The target was a putative restriction endonuclease domain-containing protein, of which the sequence used here may represent a single domain.

Target sequence: MSDSTNVQTDINFALSSLPLPVRLRPGTPMNDLELMRFSRENRPLRMEREENGDILIMTPTGSRTGDMNHKIGMILGLWAEEDGRGVTFDSSTGFRLPNGAVRSPDASWLVNERWDAMTSEEQDGFGVCPDFIIELTLPSDRLPQVKKKIVEQWLPSGVSLVWLIDTESRTVAIFRPGEEPELLHDPSSVQGTGLVSGFELVMARIWG

Starting minibinder, 64 residues: LKYKFKTYIFRYGDDYILLVALDLSEEERKKREVTDLYMPRYKEPPTEEDIEKAKREFDEILSQ

Folding the sequences together gives this model.
């Protein structure tokens, strides 16, 4: 009896048969163009590149989280269009961090000055790290991993404001560089500050 | 080797990809938050020596 070693041309089949999530440790790290192609060819799997070049591959977003992400994105996007100071991005967007990681926050905002300074090619790729992001957790046992990513990845990369929304506990943690996080229990709304002054998220729209 | 592995070889573009996966029971897999895979790439079909080397490399990575 021989174990077959088969040459296959459909990597999407191989990945979809694996119990996700997986951390893919490539022998040779993928550059940005390779990662974009790999991700496109393996839709709808979600992919992030860690700072060491490993690729985290996750299942598509579940319907409940998808609904909440869409609502947050819609609310932020409508405000941003009226406000006029920045560009917003949905949860499928990958951002290249200065440490080489590529991460996808649940919602994000980037001031026009920085967006407009990018070339067309840069805007078509993994952009620059945004100024404001929102991360959503469900269930709450994901909180330690997301907090770690905020503290070790987002804030050191120059993000000036991060909201971590935990829908199970109905809390919002507000992170700013160099400060202890502010924790809000079951707030009726959360107000943007700094670059996103004037933004308001009424929480009943998310967890009500 | 400390770990048992399953391997798969397939084409991706002009390359050959070797996937090296832990050979875990369903119960063992459920204990892990994330399952690690090793994916070296080759220009020619990997030889048996390449496969064994890849297993040793992954075993070392997992043992750290």
């Amino acid at each position: 009896m021989s174990d077959s070693t088969n040459v296959q041309t459909d990597i999407n089949f191989a990945l979809s048969s694996l119990p996700l999530p997986v951390r893919l440790r490539p022998g040779t790290p993928m550059n940005d163009l390779e990662l974009m192609r790999f991700s496109r060819e393996n839709r709808p799997l979600r992919m992030e590149r860690e700072e060491n070049g490993d690729i985290l591959i996750m299942t598509p977003t579940g319907s409940r989280t998808g609904d909440m992400n869409h609502k947050i994105g819609m609310i932020l996007g409508l405000w941003a269009e009226e406000d006029g100071r920045g560009v917003t991005f949905d949860s499928s967007t990958g951002f290249r961090l200065p440490n080489g990681a590529v991460r996808s926050p649940d919602a994000s905002w980037l001031v026009n000055e920085r967006w407009d300074a990018m070339t067309s090619e840069e805007q078509d790729g993994f952009g620059v790290c945004p100024d404001f992001i929102i991360e959503l957790t469900l269930p709450s046992d994901r909180l330690p991993q997301v907090k770690k990513k905020i503290v070790e990845q987002w804030l050191p990369s120059g993000v000036s404001l991060v909201w971590l929304i935990d829908t199970e506990s109905r809390t919002v943690a507000i992170f700013r560089p160099g400060e202890e996080p502010e924790l809000l229990h079951d707030p009726s709304s959360v107000q943007g500050t700094g670059l996103v002054s004037g933004f308001e998220l009424v929480m009943a729209r998310i967890w009500g | 080797l400390k770990y048992k592995f399953k391997t798969y070889i397939f084409r991706y573009g002009d390359d050959y990809i070797l996937l090296v996966a832990l050979d875990l029971s369903e119960e063992e897999r459920k204990k892990r938050e994330v399952t690690d895979l090793y994916m070296p790439r080759y220009k020619e079909p990997p030889t048996e020596e390449d496969i064994e080397k890849a297993k040793r490399e992954f075993d070392e990575i997992l043992s750290q």

The site centred on a target strand running from V22 to P26, approached by a loop bearing L18, P19 and P21. Around it lay the target's N-terminal segment and a helix carrying E34, F38 and E41. In the starting design, the binder's third strand paired with the target strand through backbone hydrogen bonds, while its first strand met the N-terminal segment and the helix. All structures, and all judgements of whether binding rose, fell or held, were computed rather than measured. Each variant was built from the incumbent, the best design up to that point, and compared with it.

Owing to I9S, Y12W and R41N, made together, the complex was predicted to weaken. On the binder's first strand, I9 had rested against target T5, and Y12 had lain against target F38 while hydrogen bonding to E41. Binder R41, in a loop, had formed a salt bridge with target E34. The variant could not be placed reliably on the target, so its new contacts were unknown, and no single substitution could be blamed.

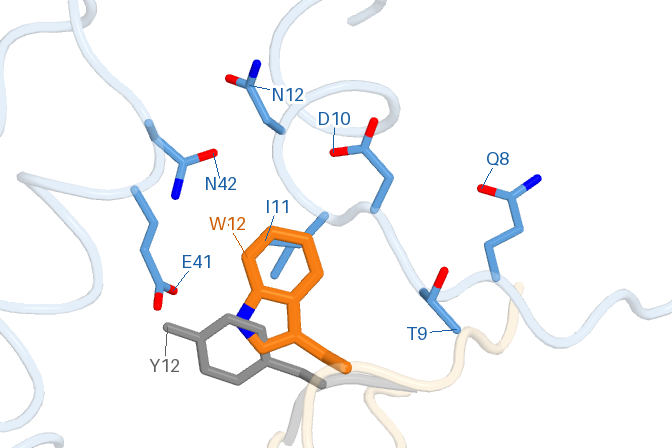
Y12W, with the variant laid onto the earlier design's pose, showing the old side chain in gray, the new one in orange and target residues, including I11, E41 and N42, in blue. These views use one predicted model apiece and draw its polar contacts as dashes; only those that persist from model to model count as bonds in the text.

Per the model, M39L probably impaired recognition of the target. Binder M39, on the third strand, had contacted target L24 and P26 while its backbone bonded to R25 and G27. No dependable bound arrangement emerged with leucine. Since both side chains are hydrophobic, the reach and flexibility of unbranched methionine may have been what mattered.

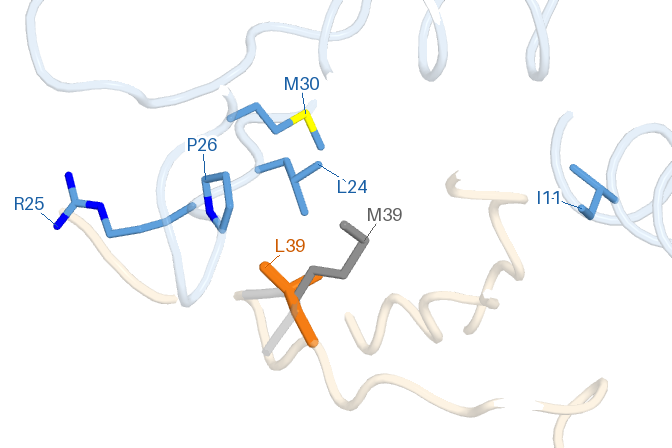
M39L with target I11, L24, R25, P26 and M30.

Predicted engagement of the target by the I17H, R29W and F58N variant persisted about unchanged. In the binder's first helix, W29 touched target L18 as well as P19, which arginine had already reached. Binder positions 17 and 58 gave up glancing contacts with target I11 and R25, respectively, and binder F10 and V34 lost some packing. Gains and losses may have cancelled, and the starting design remained the incumbent.

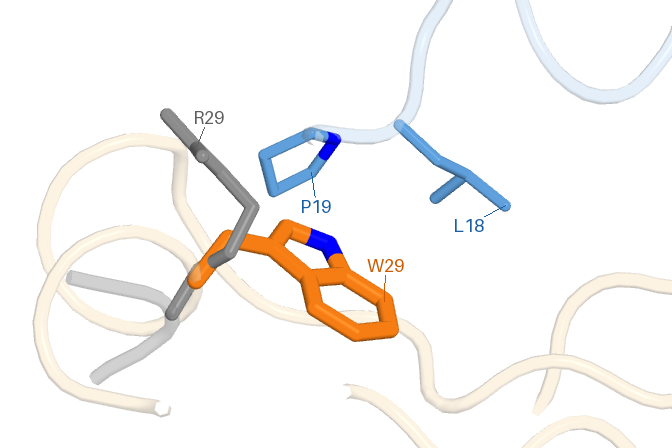
R29W with target L18 and P19.

The computed binding call for R29M, V34K and Y38D was a loss. Binder V34, in a loop, had nestled among target P21, V22, R23 and L56, while binder R29 lay against target P19 and binder Y38 against target R25. A lysine would plausibly be unwelcome in a largely nonpolar niche beside an arginine, but with three substitutions and no trustworthy model of the complex, that remained conjecture.

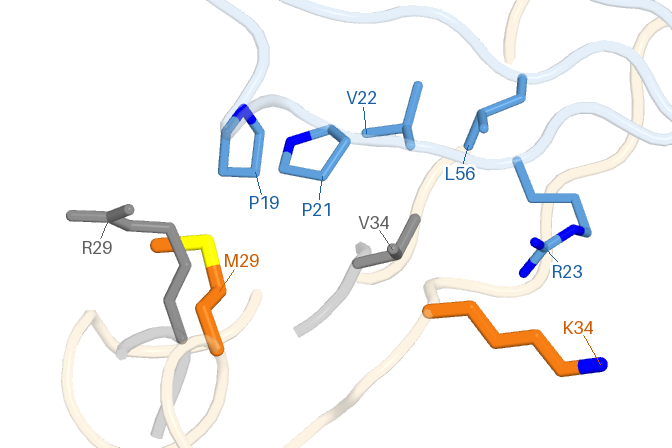
V34K and R29M with target P19, P21, V22, R23 and L56.

Modelled binding to the target, given T35K, dropped. Binder T35 had taken part in the strand pairing, with backbone hydrogen bonds to target P21 and R23, and the lysine variant's placement was uncertain. Threonine branches at its beta carbon and favors an extended backbone, so it may have helped hold the third strand in shape for pairing.

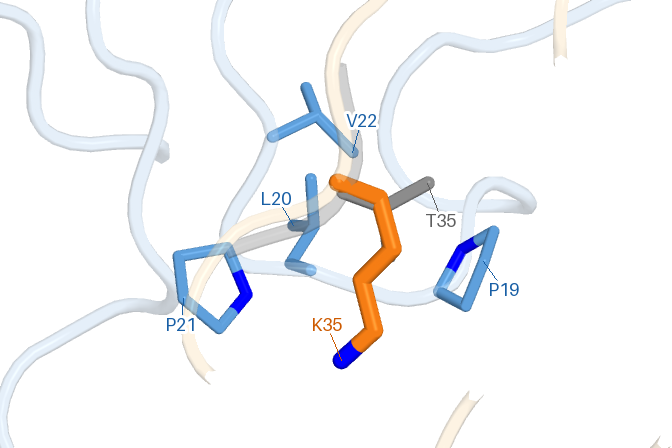
T35K with target P19, L20, P21 and V22.

Binding under R11L was predicted to be impaired. Binder R11, on the first strand, had made a backbone hydrogen bond with target Q8. Leucine could in principle make the same bond, but the variant yielded no convincing complex, and the contacts left the loss unexplained.

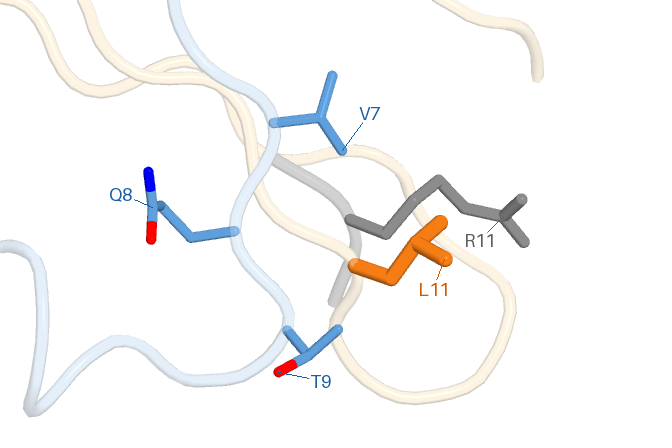
R11L with target V7, Q8 and T9.

With E33S, the modelled complex stayed about as stable as before. Binder E33, in a loop, had formed a salt bridge with target R142 and a hydrogen bond with Q145, whereas serine only grazed target P21 and Q145. Polar pairs must compete with water, which may be why these were worth so little. The substitution was not kept.

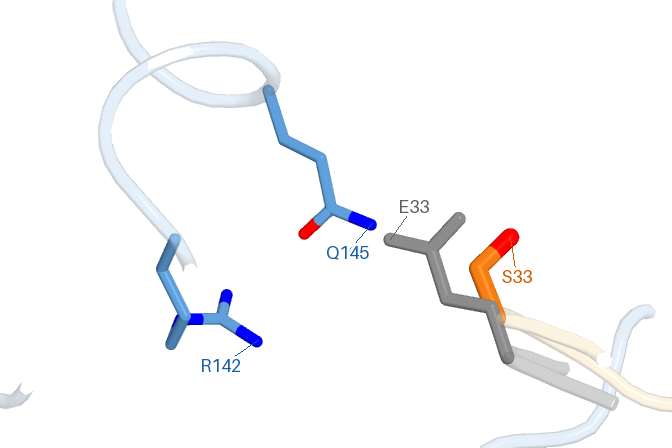
E33S with target R142 and Q145.

Per the model, F58Q probably enhanced recognition of the target. In the binder's second helix, phenylalanine had scarcely reached target R25, whereas glutamine hydrogen bonded to it. An amide oxygen is a natural partner for arginine, and in this pose the bond apparently outweighed the loss of binder D36's salt bridge to target R25 and of binder M39's contact with target P26. The F58Q variant became the incumbent.

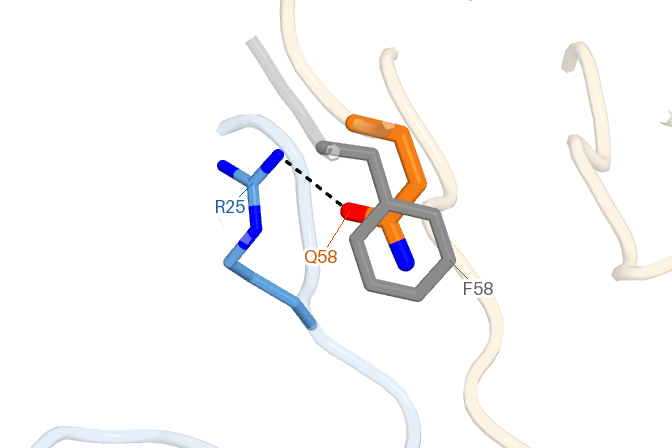
F58Q with target R25.

Computed engagement of the target by the L37V variant intensified greatly. In the middle of the binder's third strand, leucine had contacted target L18, V22 and L24. Valine let go of L18 but kept the other two, along with the backbone bonds to target R23 and R25. On either side, binder T35 gained a hydrogen bond to the backbone of target P19, and binder M39 regained target P26. A smaller, beta-branched side chain probably let the paired strands settle together more comfortably. L37V was carried forward alongside F58Q.

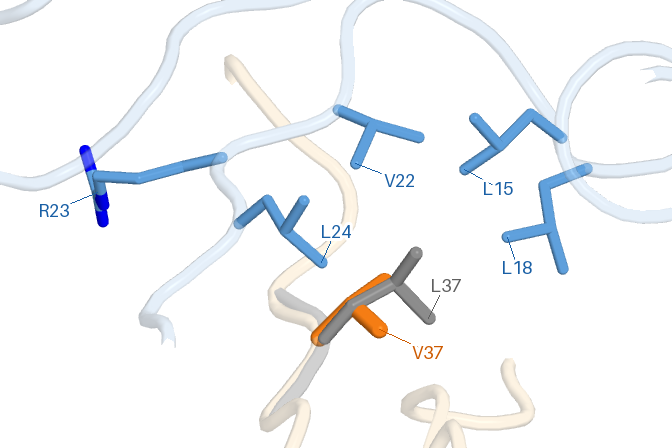
L37V with target L15, L18, V22, R23 and L24.

The predicted binding call for I61M was essentially no change. Methionine at this position in the binder's second helix leaned on target R25, as isoleucine had. Binder Q58 lost its hydrogen bond to that arginine at no evident cost, suggesting that the bond was not essential in this background. The incumbent kept I61.

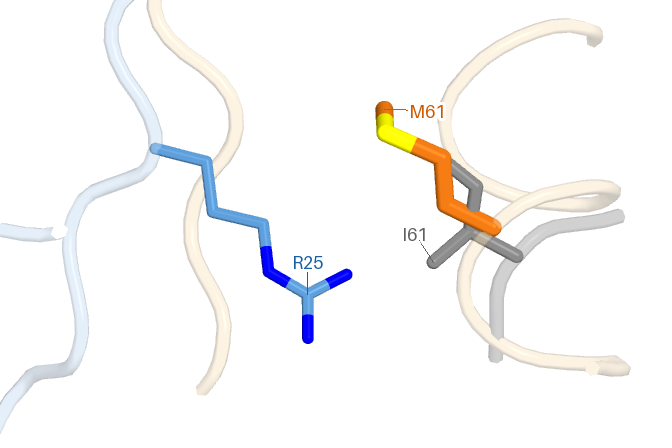
I61M with target R25.

Given R11V, the binder's expected affinity for the target dropped. In this incumbent, binder R11 had no persistent target contact, and valine made none either, so the contacts offered no explanation. Both hydrophobic replacements at this position had fared worse, hinting that arginine's charge or polarity served the binder indirectly.

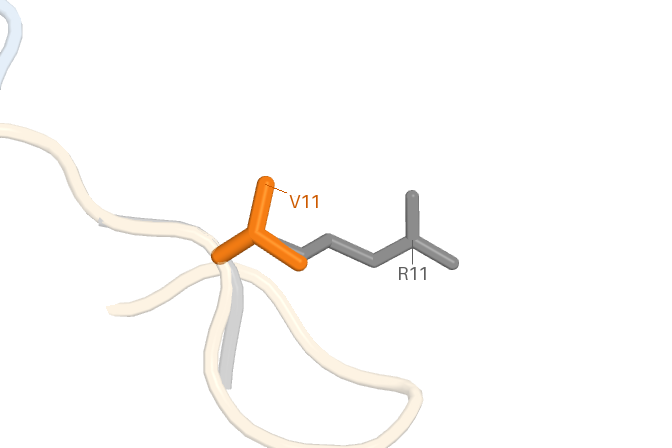
R11V, with no target residue near enough to be drawn.

Under F10M, I17L and Q58F, modelled binding was improved. On the binder's first strand, F10 had contacted target Q8, D10, I11 and A14, whereas M10 lay against L15. On the second strand, binder position 17 traded packing against target I11 for a light touch on F38. The restored binder F58 had no lasting target contact, so the hydrogen bond to R25 was gone.

The binder also shifted as a whole. Its Y8 met target F13, its Y12 bonded to the backbone of target F38, and its R32 came close to the like charge of target R23. The new seating may have suited the target's hydrophobic residues better, though no substitution could be credited alone. This variant became the incumbent, carrying F10M, I17L and L37V relative to the start.

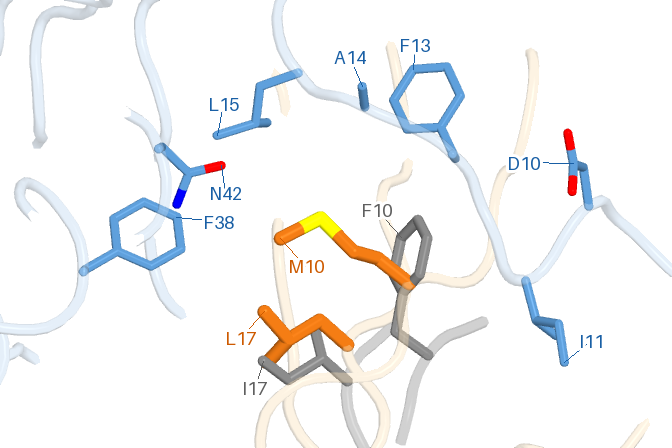
F10M and I17L with target residues including I11, F13, A14, L15 and F38.

Owing to E48K, the predicted complex weakened. Binder E48, in the second helix, had rested against target N6. Lysine found no regular partner, and binder M39 lost its contact with target F38. The charge reversal may have disturbed the binder's seating, although no salt bridge to the target had been at stake.

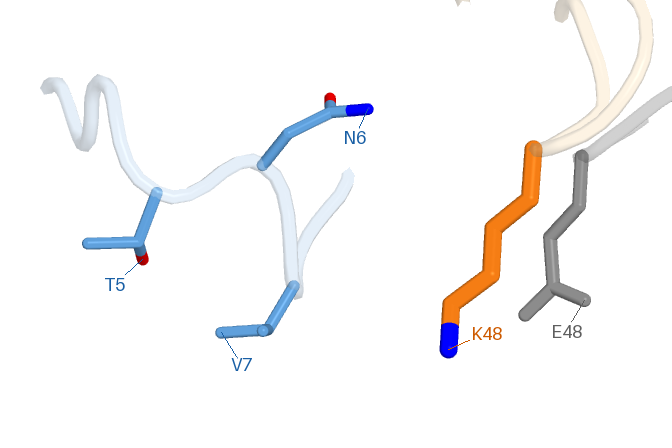
E48K with target T5, N6 and V7.

According to the model, Y12D probably impaired recognition. Binder Y12 had lain against target F38 and E41 and hydrogen bonded to the F38 backbone. Aspartate formed a salt bridge with target R37 but also sat near the negative charge of E41. Losing the ring and adding repulsion seemingly cost more than was repaid by the bridge and by extra packing at binder L17 and V34.

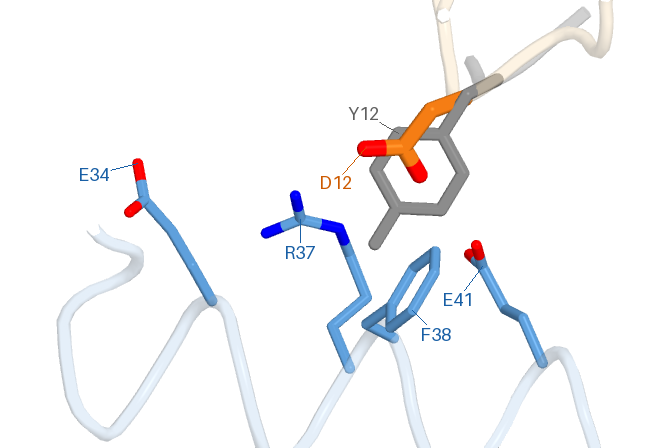
Y12D with target E34, R37, F38 and E41.

Engagement of the target by the D36L variant was computed to persist much as before. On the binder's third strand, a salt bridge to target R23 gave way to leucine packing against the same residue. Binder V34 gained contact with target V22, and binder R32 no longer crowded target R23. Arginine offers a hydrocarbon stem as well as a charge, so either partner seemed acceptable. The incumbent kept D36.

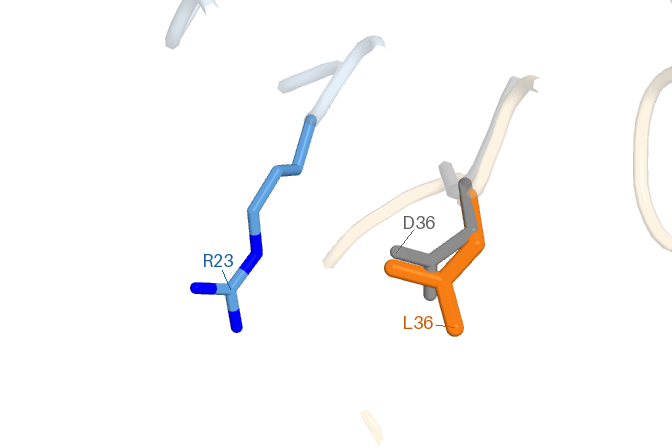
D36L with target R23.

The modelled binding call for V37D was a large loss. Aspartate retained the backbone bonds to target R23 and R25 and still touched L24, but it lost V22. Other contacts rearranged, with some gains, while binder T35 lost its bond to target P19 and binder Y8 its contact with target L18. The likely penalty was stripping water from a charge to set it against a nonpolar surface, which intact strand pairing could not offset.

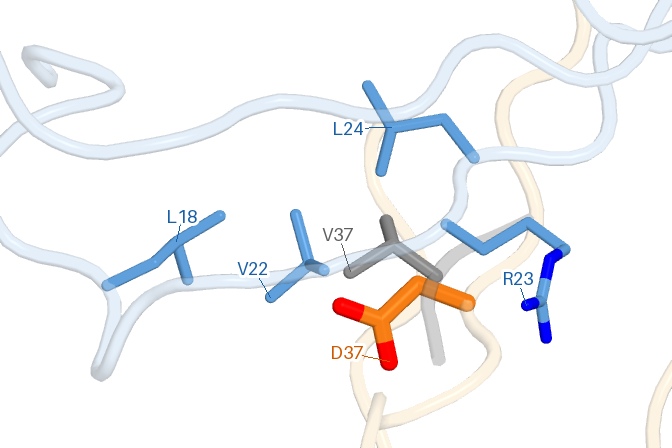
V37D with target L18, V22, R23 and L24.

Predicted binding to the target, given K55H, fell. In the binder's second helix, lysine had only brushed target T5, whereas histidine sat against it, and binder T7 gained contacts with target V7 and Q8. However, binder T35 lost its hydrogen bond to target P19 and its packing against V22. A closer fit at the target's N-terminus may have come at the expense of the central strand.

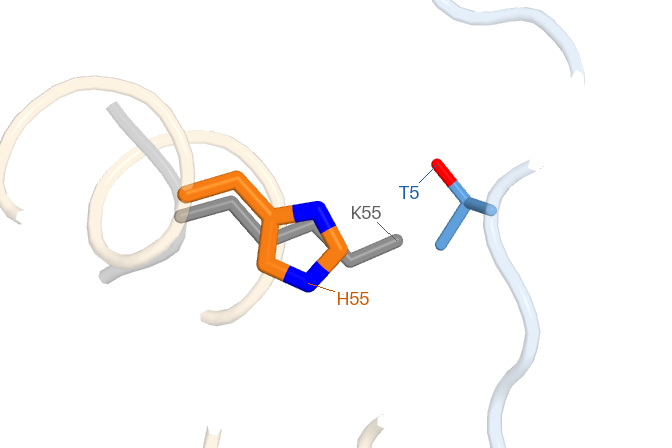
K55H with target T5.

Under Y8I, D36N and I61E, computed binding was impaired. On the binder's first strand, Y8 had covered target F13 and L18, whereas isoleucine met Q8 and A14. Binder N36 kept only a faint contact with target R23 in place of the salt bridge, while binder E61 turned a marginal contact with target R25 into a new bridge. Losing the aromatic packing may have hurt, but the whole binder moved and the three effects could not be separated.

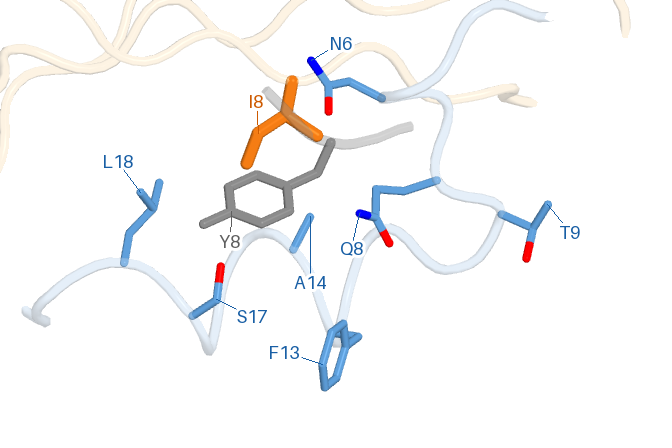
Y8I with target residues including Q8, F13, A14 and L18.

The best design overall was therefore the one carrying F10M, I17L and L37V, with phenylalanine back at position 58. It ranked far above the start in predicted binding, and its interface was modelled with confidence.

Final sequence: LKYKFKTYIMRYGDDYLLLVALDLSEEERKKREVTDVYMPRYKEPPTEEDIEKAKREFDEILSQ

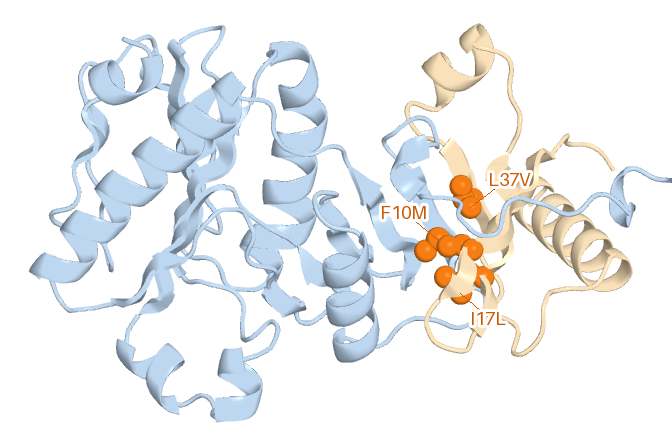
The whole final complex, with the target in pale blue, the binder in pale orange and the side chains changed by F10M, I17L and L37V as orange spheres.

Above all, the predictions favored a binder strand paired with the target backbone from P21 to G27, carried by binder positions 35, 37 and 39. Position 37 called for a small, beta-branched hydrophobic side chain against target V22 and L24, with valine far ahead of both leucine and aspartate. Threonine was preferred to lysine at 35, and methionine to leucine at 39. Beside that strand, binder Y12 was favored against target F38 and E41. Binder Y8, M10 and V34 supplied further nonpolar packing, although each was changed only in combination with other positions.

Salt bridges counted for less in these predictions, since those at binder positions 33 and 36 proved replaceable and new ones at 12 and 61 did not rescue their variants. The models argued against aspartate at binder position 12 and especially at 37, against lysine at 48 or histidine at 55, and against hydrophobic replacements for binder R11, even where it made no lasting contact with the target.